Single-residue changes in a minibinder designed against FliS

The target was the flagellar secretion chaperone FliS from Alphaproteobacteria, with the sequence: MSNGEKLDSLFLVDNKEATVGAINNIKKIIKLTLDQIEQLKSEKVHNSKSIELCQNTIKNLYMLINTIDKERNTTISKDLDYLYKHCLFAVVRVRDHKDFDFLDGCIQILSDITEGWDRVGSAVKKAPAFG

The starting minibinder had the sequence: DDEIDELLKAANEAIELAEEALEKTTDPEVKEILKENLKYLRKLKKRLEKEKKKKGDKGGGPFVIRSRIIIIRMIKTIITVLASQ

Backbone model:
Amino acid sequence: MSNGEKLDSLFLVDNKEATVGAINNIKKIIKLTLDQIEQLKSEKVHNSKSIELCQNTIKNLYMLINTIDKERNTTISKDLDYLYKHCLFAVVRVRDHKDFDFLDGCIQILSDITEGWDRVGSAVKKAPAFG
Amino acid sequence: DDEIDELLKAANEAIELAEEALEKTTDPEVKEILKENLKYLRKLKKRLEKEKKKKGDKGGGPFVIRSRIIIIRMIKTIITVLASQ
Repeated sequence: MSNGEKLDSLFLVDNKEATVGAINNIKKIIKLTLDQIEQLKSEKVHNSKSIELCQNTIKNLYMLINTIDKERNTTISKDLDYLYKHCLFAVVRVRDHKDFDFLDGCIQILSDITEGWDRVGSAVKKAPAFG
Repeated sequence: DDEIDELLKAANEAIELAEEALEKTTDPEVKEILKENLKYLRKLKKRLEKEKKKKGDKGGGPFVIRSRIIIIRMIKTIITVLASQ
């Protein structure tokens, strides 16, 4: 049986409503994180307010990392963990080193992850094969 | 550069799989899902071809390549499930 015949544990469809709900929650957290990173990038300041914004962004990234089912240790789970931790590093560079250079990469990464979740959620919601 | 080539190969495989599934399916909702994902894959392929032509410049470094691999894997999984109908 090939690995491509079933969804990753993150997309496993054994309860359609719960799966769509979890995906929507993840997308909401990513949108908040993206808004925060866009604000950090556009303002490009380092003061107590921007440090607080970094801390809130870091909190949201930890929430995203905590949505990953590490017990399954799938390729997608490993890649998500790796990418969220890279975004975490990028925001820490802003907070601790006034280094904004990694933020464009984070925006692209989080946008890509959102696109992937959008497509899984749409397929799960619409297709009979997913329950 | 080898990474972009592997990403292009994965995109082409997903496109071929989607085109084959589209020819066989009669369910209009499955058709629409396949068409939307095929459209996305073709746009991604064009973007990757442009990035490769920029004197071998990558499309945003190893982390962005990884996030694009995730999208393709998610799409291939969707297509595979739909094709098993």

All structures and effects on binding described here were computed, not measured, and rest on a prediction model's assessment of the interface.

The first step put arginine in place of Phe63, a residue of the binder's third helix that lay against the target's Tyr82, Leu83, His86 and Ile109. Predicted binding was reduced, and the starting design remained the running best. The variant could not be placed on FliS with confidence, possibly because a charged group is poorly accommodated on this largely nonpolar patch.

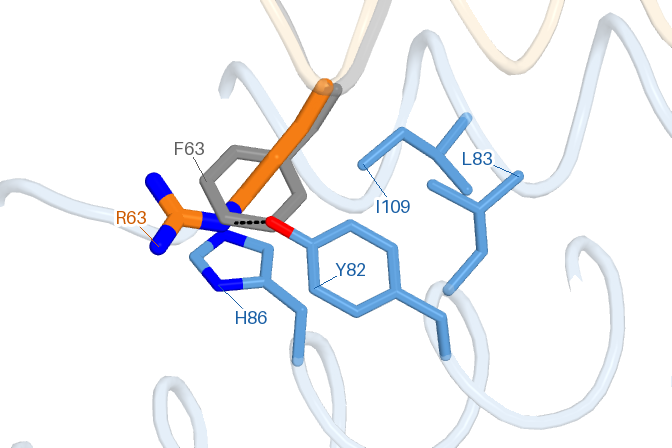
Arginine (orange) in place of the binder's Phe63 (gray), with the target's Tyr82, Leu83, His86 and Ile109 in blue. Throughout, dashed lines are the polar contacts of just the one model drawn; only those that persist from model to model count as bonds in the text.

The second step put leucine in place of Ser84, which sat at the end of the same helix and made no consistent contact with FliS. Predicted binding was essentially unchanged, and the change was not kept. Leucine found no steady partner either, so its added nonpolar surface presumably went unused.

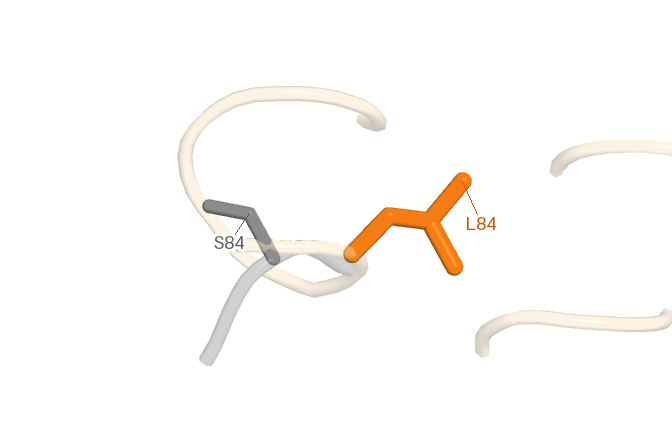
Leucine in place of the binder's Ser84, with no target residue near enough to be drawn.

In the binder's second helix, tyrosine was tried in place of Asn37, which formed a hydrogen bond with the target's Arg119. The variant came out far behind in the prediction and was discarded. No reliable arrangement of the complex emerged. The bulky ring may have been unable to fit where the short amide met the arginine.

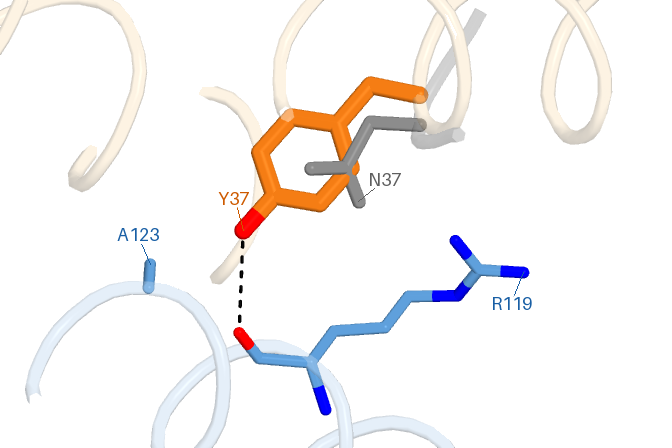
Tyrosine in place of the binder's Asn37, with the target's Arg119 and Ala123.

The fourth step placed lysine in place of Arg66, a third-helix residue that rested on the target's Asp79 and Leu83. This was predicted to be tolerated, without a gain, so arginine stayed. Lysine touched both of those target residues, reached Tyr82 as well and formed a salt bridge with Asp79, suggesting that either long, positively charged side chain could serve here.

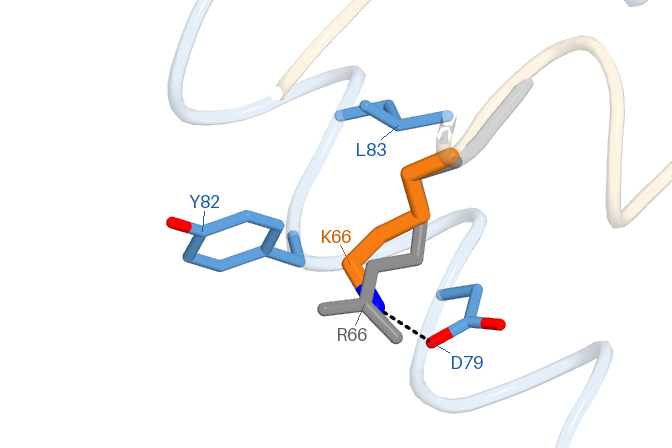
Lysine in place of the binder's Arg66, with the target's Asp79, Tyr82 and Leu83.

Further along that helix came tryptophan in place of Thr77, which only grazed the target's Leu7. The change was predicted to be damaging and was dropped. The binder's position became uncertain. Thr77 lay on the same helical face as the binder's Met74, Ile78 and Val81, all in contact with FliS, so there may have been little room for a large ring.

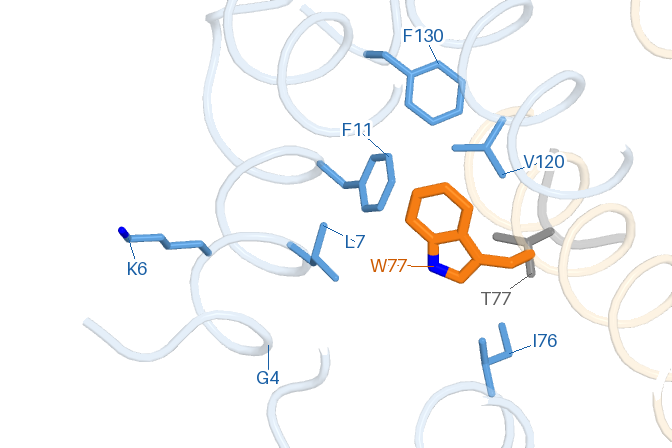
Tryptophan in place of the binder's Thr77, with target residues including Leu7, Phe11, Ile76, Val120 and Phe130.

The sixth step put histidine in place of Arg66, the binder residue lying on the target's Asp79 and Leu83. Predicted binding was greatly reduced, and arginine was retained. The model gave no dependable placement for this variant. Histidine is shorter than arginine or lysine and mostly uncharged at neutral pH, which probably made it a poor partner for the acidic Asp79.

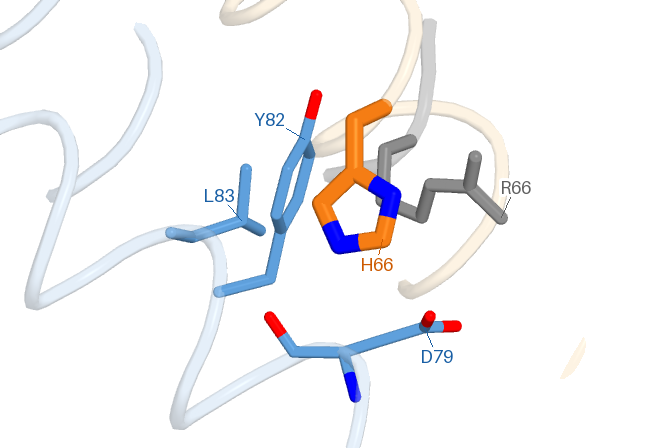
Histidine in place of the binder's Arg66, overlaid on the earlier design's pose, with the target's Asp79, Tyr82 and Leu83.

Methionine was then tried in place of Glu36, a residue of the binder's second helix in marginal contact with the target's Arg119. It came out far behind the running best in the prediction and was rejected. The complex could no longer be modelled with confidence. So faint a contact does not readily explain so large a loss, although the glutamate may have supplied a longer-range attraction to the arginine.

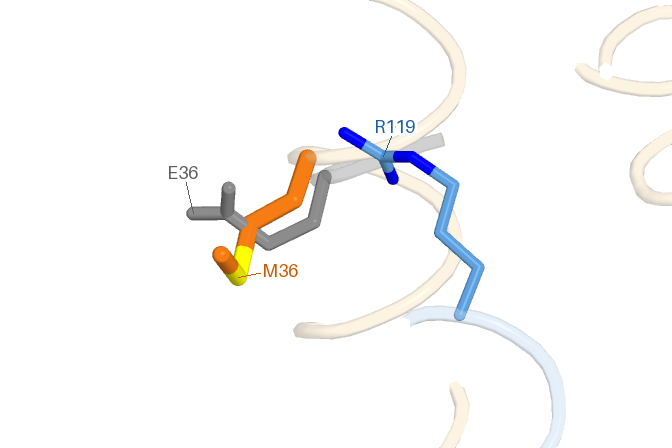
Methionine in place of the binder's Glu36, overlaid on the earlier design's pose, with the target's Arg119.

The eighth step put histidine in place of Ile69, a third-helix residue with no steady contact on FliS. Predicted binding was greatly improved, and this variant became the running best. His69 had no steady target partner either, although elsewhere the binder's Ile33 gained a contact with the target's Ala123. The contacts leave the size of the gain unexplained. A more polar residue here might have altered how the binder's helices settled together.

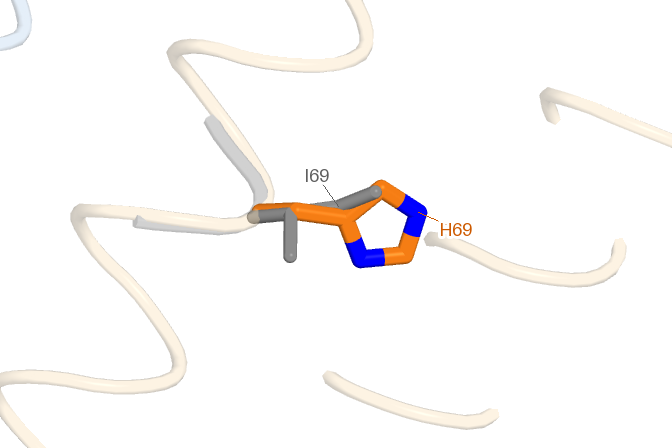
Histidine in place of the binder's Ile69, with no target residue within drawing range.

With His69 carried forward, threonine was tried in place of Val64, which lay early in the third helix against the target's Gln108. The variant came out behind in the prediction, so valine stayed. Threonine still touched Gln108. Because the two side chains are nearly the same shape, the loss probably reflected the exchange of a methyl group for a hydroxyl, which is costlier to shield from water.

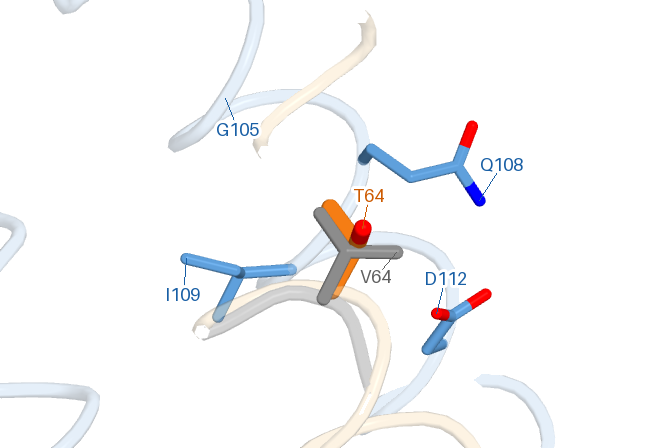
Threonine in place of the binder's Val64, with the target's Gly105, Gln108, Ile109 and Asp112.

The tenth step put glutamate in place of Arg73, which reached from the third helix to the target's Thr75 and Ile76 and formed a salt bridge with its Asp79. Predicted binding was reduced, and the change was set aside. Glutamate kept only the contact with Ile76. The likely cost was the lost salt bridge, which an acidic side chain cannot form with aspartate.

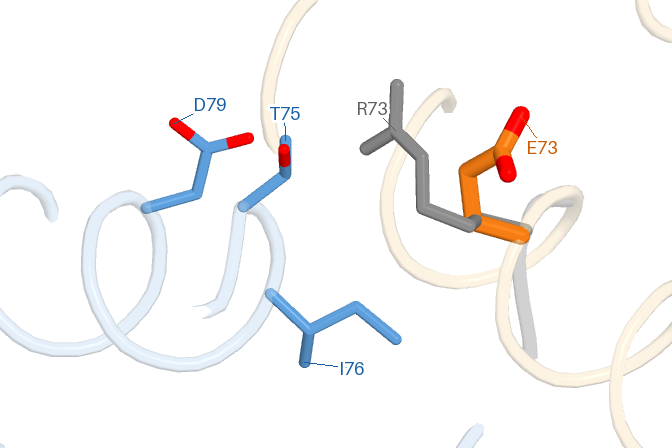
Glutamate in place of the binder's Arg73, with the target's Thr75, Ile76 and Asp79.

Next came aspartate in place of Phe63, the binder's ring against the target's Tyr82, Leu83, His86 and Ile109. This was predicted to be severely damaging and was not kept. Aspartate held no steady contact and the binder shifted, its Ile33, Tyr40 and Arg66 parting from the target's Ala123, Arg119 and Asp79, respectively. Taken with the earlier arginine variant, this suggested that the patch disfavored a charge of either sign.

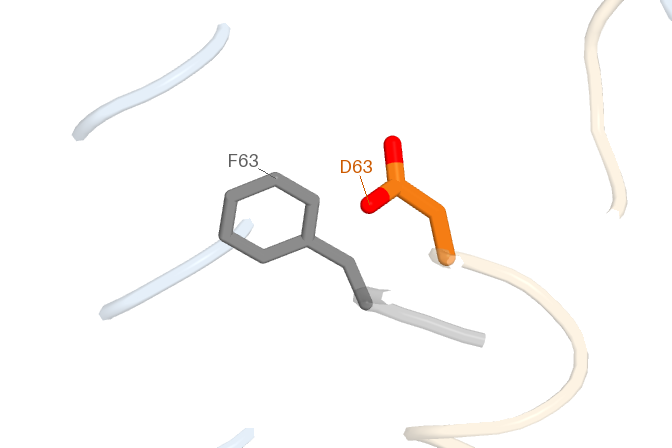
Aspartate in place of the binder's Phe63, with the old binder overlaid on the new pose and no target residue near enough to be drawn.

The twelfth step put aspartate in place of Arg66, which in the running best touched the target's Asp79, Tyr82 and Leu83 and formed a salt bridge with Asp79. The variant fell far behind in the prediction and was discarded. The binder moved, its Asp66 pairing instead with the target's Arg119. Its Asn37 lost the hydrogen bond to that arginine, and its Ile70 and Arg73 left the target's Leu80 and Thr75, respectively. Repulsion from Asp79 plausibly drove the move, consistent with the lysine and histidine results in pointing to a need for positive charge.

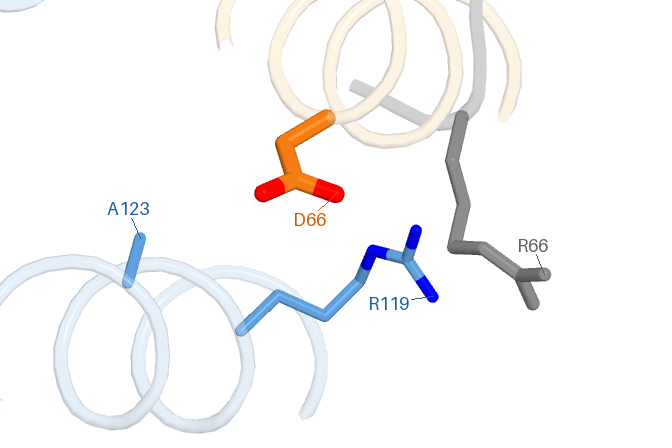
Aspartate in place of the binder's Arg66, with the old binder overlaid on the new pose beside the target's Arg119 and Ala123.

Leucine was then tried in place of Ile70, a third-helix residue resting on the target's Asp79 and Leu80. The change was predicted to be advantageous and joined His69 in the running best. Leucine kept both contacts and added the target's Ile76. Nearby, the binder's Ser67 reached the target's Leu83, the binder's Ile71 moved from the target's Asp112 to Glu115 and Gly116, and the binder's Phe63 left the target's Ile109. Leucine branches further from the backbone and favors helices, either of which may have helped the helix seat against FliS.

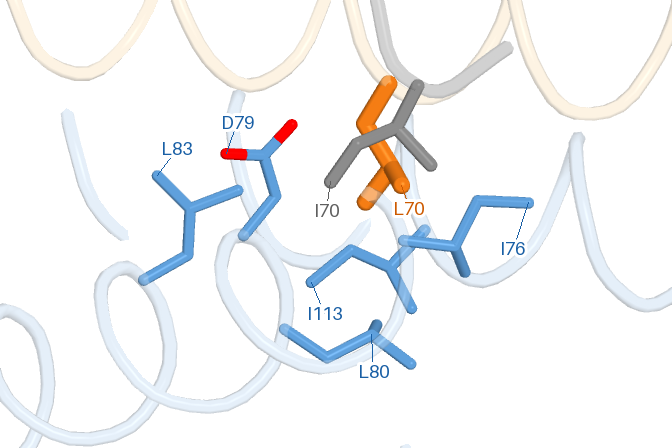
Leucine in place of the binder's Ile70, with the target's Ile76, Asp79, Leu80, Leu83 and Ile113.

The fourteenth step put aspartate in place of Glu29, a second-helix residue that just brushed the target's Lys126. Predicted binding was reduced, so glutamate remained. Aspartate brushed the same lysine, and the binder's Ile78 gained a contact with the target's Phe130. These contacts do not account for the loss, though the shorter side chain may have positioned its charge less well.

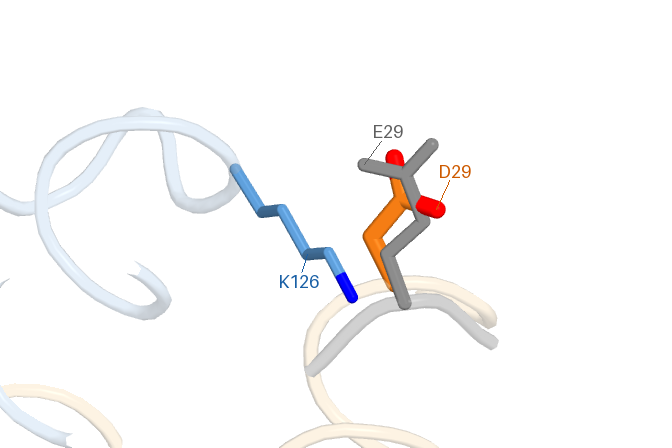
Aspartate in place of the binder's Glu29, with the target's Lys126.

Glutamine followed in place of Arg73, the binder residue that lay on the target's Thr75 and Ile76 and paired with its Asp79. It came out behind in the prediction and was dropped. Of those partners, only Ile76 remained. Elsewhere, the binder's Ile33 reached the target's Lys126, the binder's Ile71 traded the target's Gly116 for Asp112, and the binder's Val81 left the target's Phe130. Since neutral and acidic replacements both fell short, the salt bridge probably mattered in its own right.

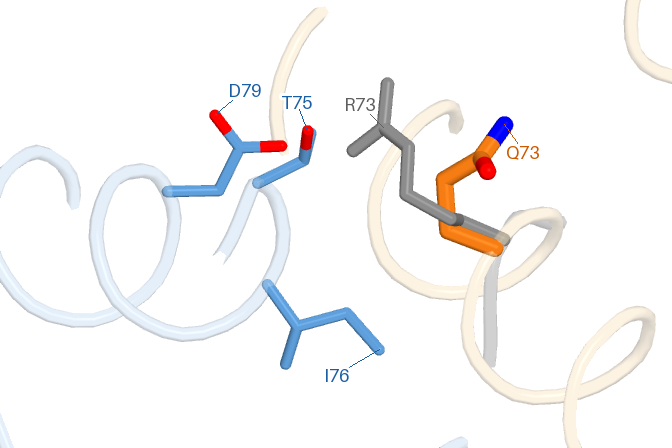
Glutamine in place of the binder's Arg73, with the target's Thr75, Ile76 and Asp79.

The sixteenth step put alanine in place of Phe63, which by then touched the target's Tyr82, Leu83 and His86. Removing the ring was predicted to be tolerated, but brought no advantage, and phenylalanine stayed. Alanine touched only His86. The binder's Val64 reached the target's Ile109 and the binder's Arg68 formed a hydrogen bond with the target's Gln108, while the binder's Arg66 no longer lay against the target's Asp79. The new contacts may have compensated, and the earlier losses at this position appeared to stem from charge more than from the missing ring.

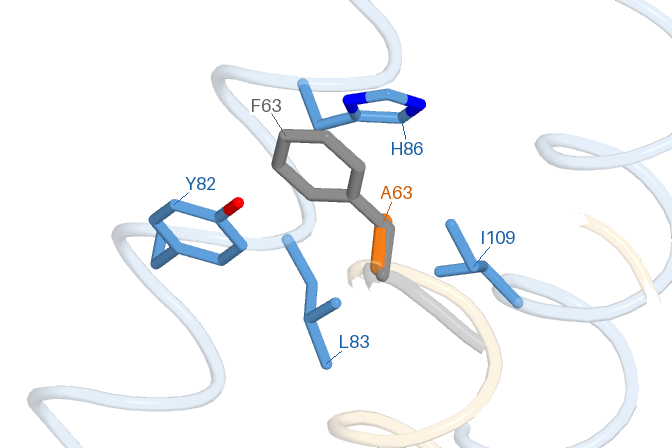
Alanine in place of the binder's Phe63, with the target's Tyr82, Leu83, His86 and Ile109.

In the loop before the binder's third helix, aspartate was tried in place of Gly61, which had no consistent contact with FliS. Predicted binding was improved, and the change was carried into the running best. Asp61 made only glancing contact with the target's Gly105, too little to explain the gain. Replacing a flexible glycine may have steadied the loop, and a negative charge near the start of a helix often stabilizes it.

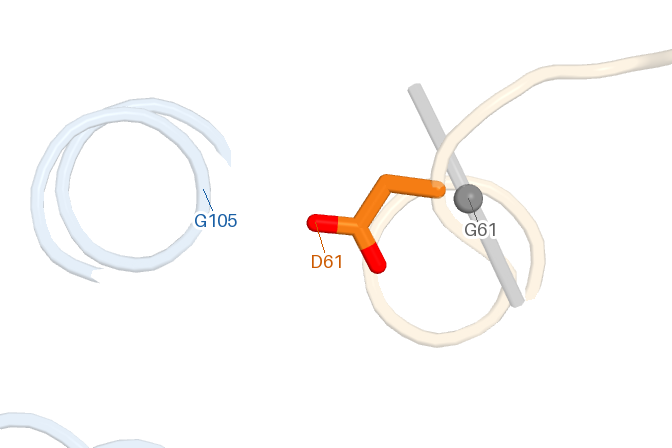
Aspartate in place of the binder's Gly61, with the target's Gly105.

The eighteenth step again put leucine in place of Ser84, which now lightly touched the target's Asn3. Predicted binding stayed about level, and serine was retained. Leucine merely skimmed the target's Met1, suggesting once more that this position lay at the margin of the interface.

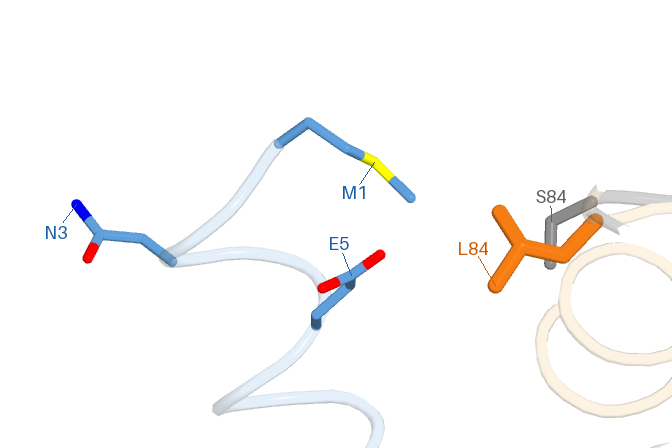
Leucine in place of the binder's Ser84, with the target's Met1, Asn3 and Glu5.

The best design overall carried aspartate in place of Gly61, histidine in place of Ile69 and leucine in place of Ile70. It came out far ahead of the starting design in the prediction, with a confidently modelled interface. Its sequence was: DDEIDELLKAANEAIELAEEALEKTTDPEVKEILKENLKYLRKLKKRLEKEKKKKGDKGGDPFVIRSRHLIIRMIKTIITVLASQ

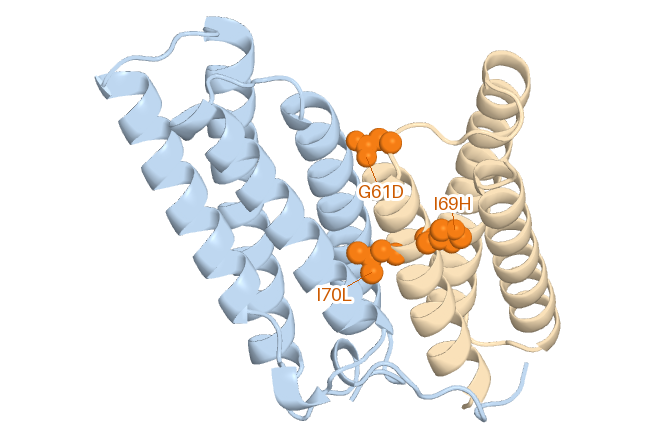
The whole final complex, with FliS in pale blue, the binder in pale orange and the side chains that differ from the start as orange spheres.

Taken together, the predictions favored a binder whose third helix offered FliS nonpolar side chains flanked by positive charges. The target's Asp79 was best met by arginine or lysine at binder position 66 and arginine at 73. Between them, leucine was preferred to isoleucine at 70, against the target's Ile76 and Leu80. Binder position 64 favored valine over threonine, and 63 accepted phenylalanine or alanine. The binder's Ser67 formed a hydrogen bond with the target's Asp112, and its Ile71, Met74, Ile75, Ile78, Val81 and Leu82 covered a target surface including Phe11, Gly116, Trp117, Val120 and Phe130, although none of these positions was varied.

On the binder's second helix, the predictions favored keeping Glu36 and Asn37, both hydrogen-bonded to the target's Arg119 in the final model, the former through a backbone bond, and keeping Glu29 near the target's Lys126. The binder's Ile33 and Tyr40 added contacts but went untested. His69 and Asp61 were favored despite little or no contact with FliS, whereas leucine at 84 added nothing. The binder changes to avoid, by these predictions, were a charge at 63, loss of the positive charge at 66 or 73, a polar side chain at 64, large rings at 37 or 77, a nonpolar replacement at 36 and a shorter acid at 29.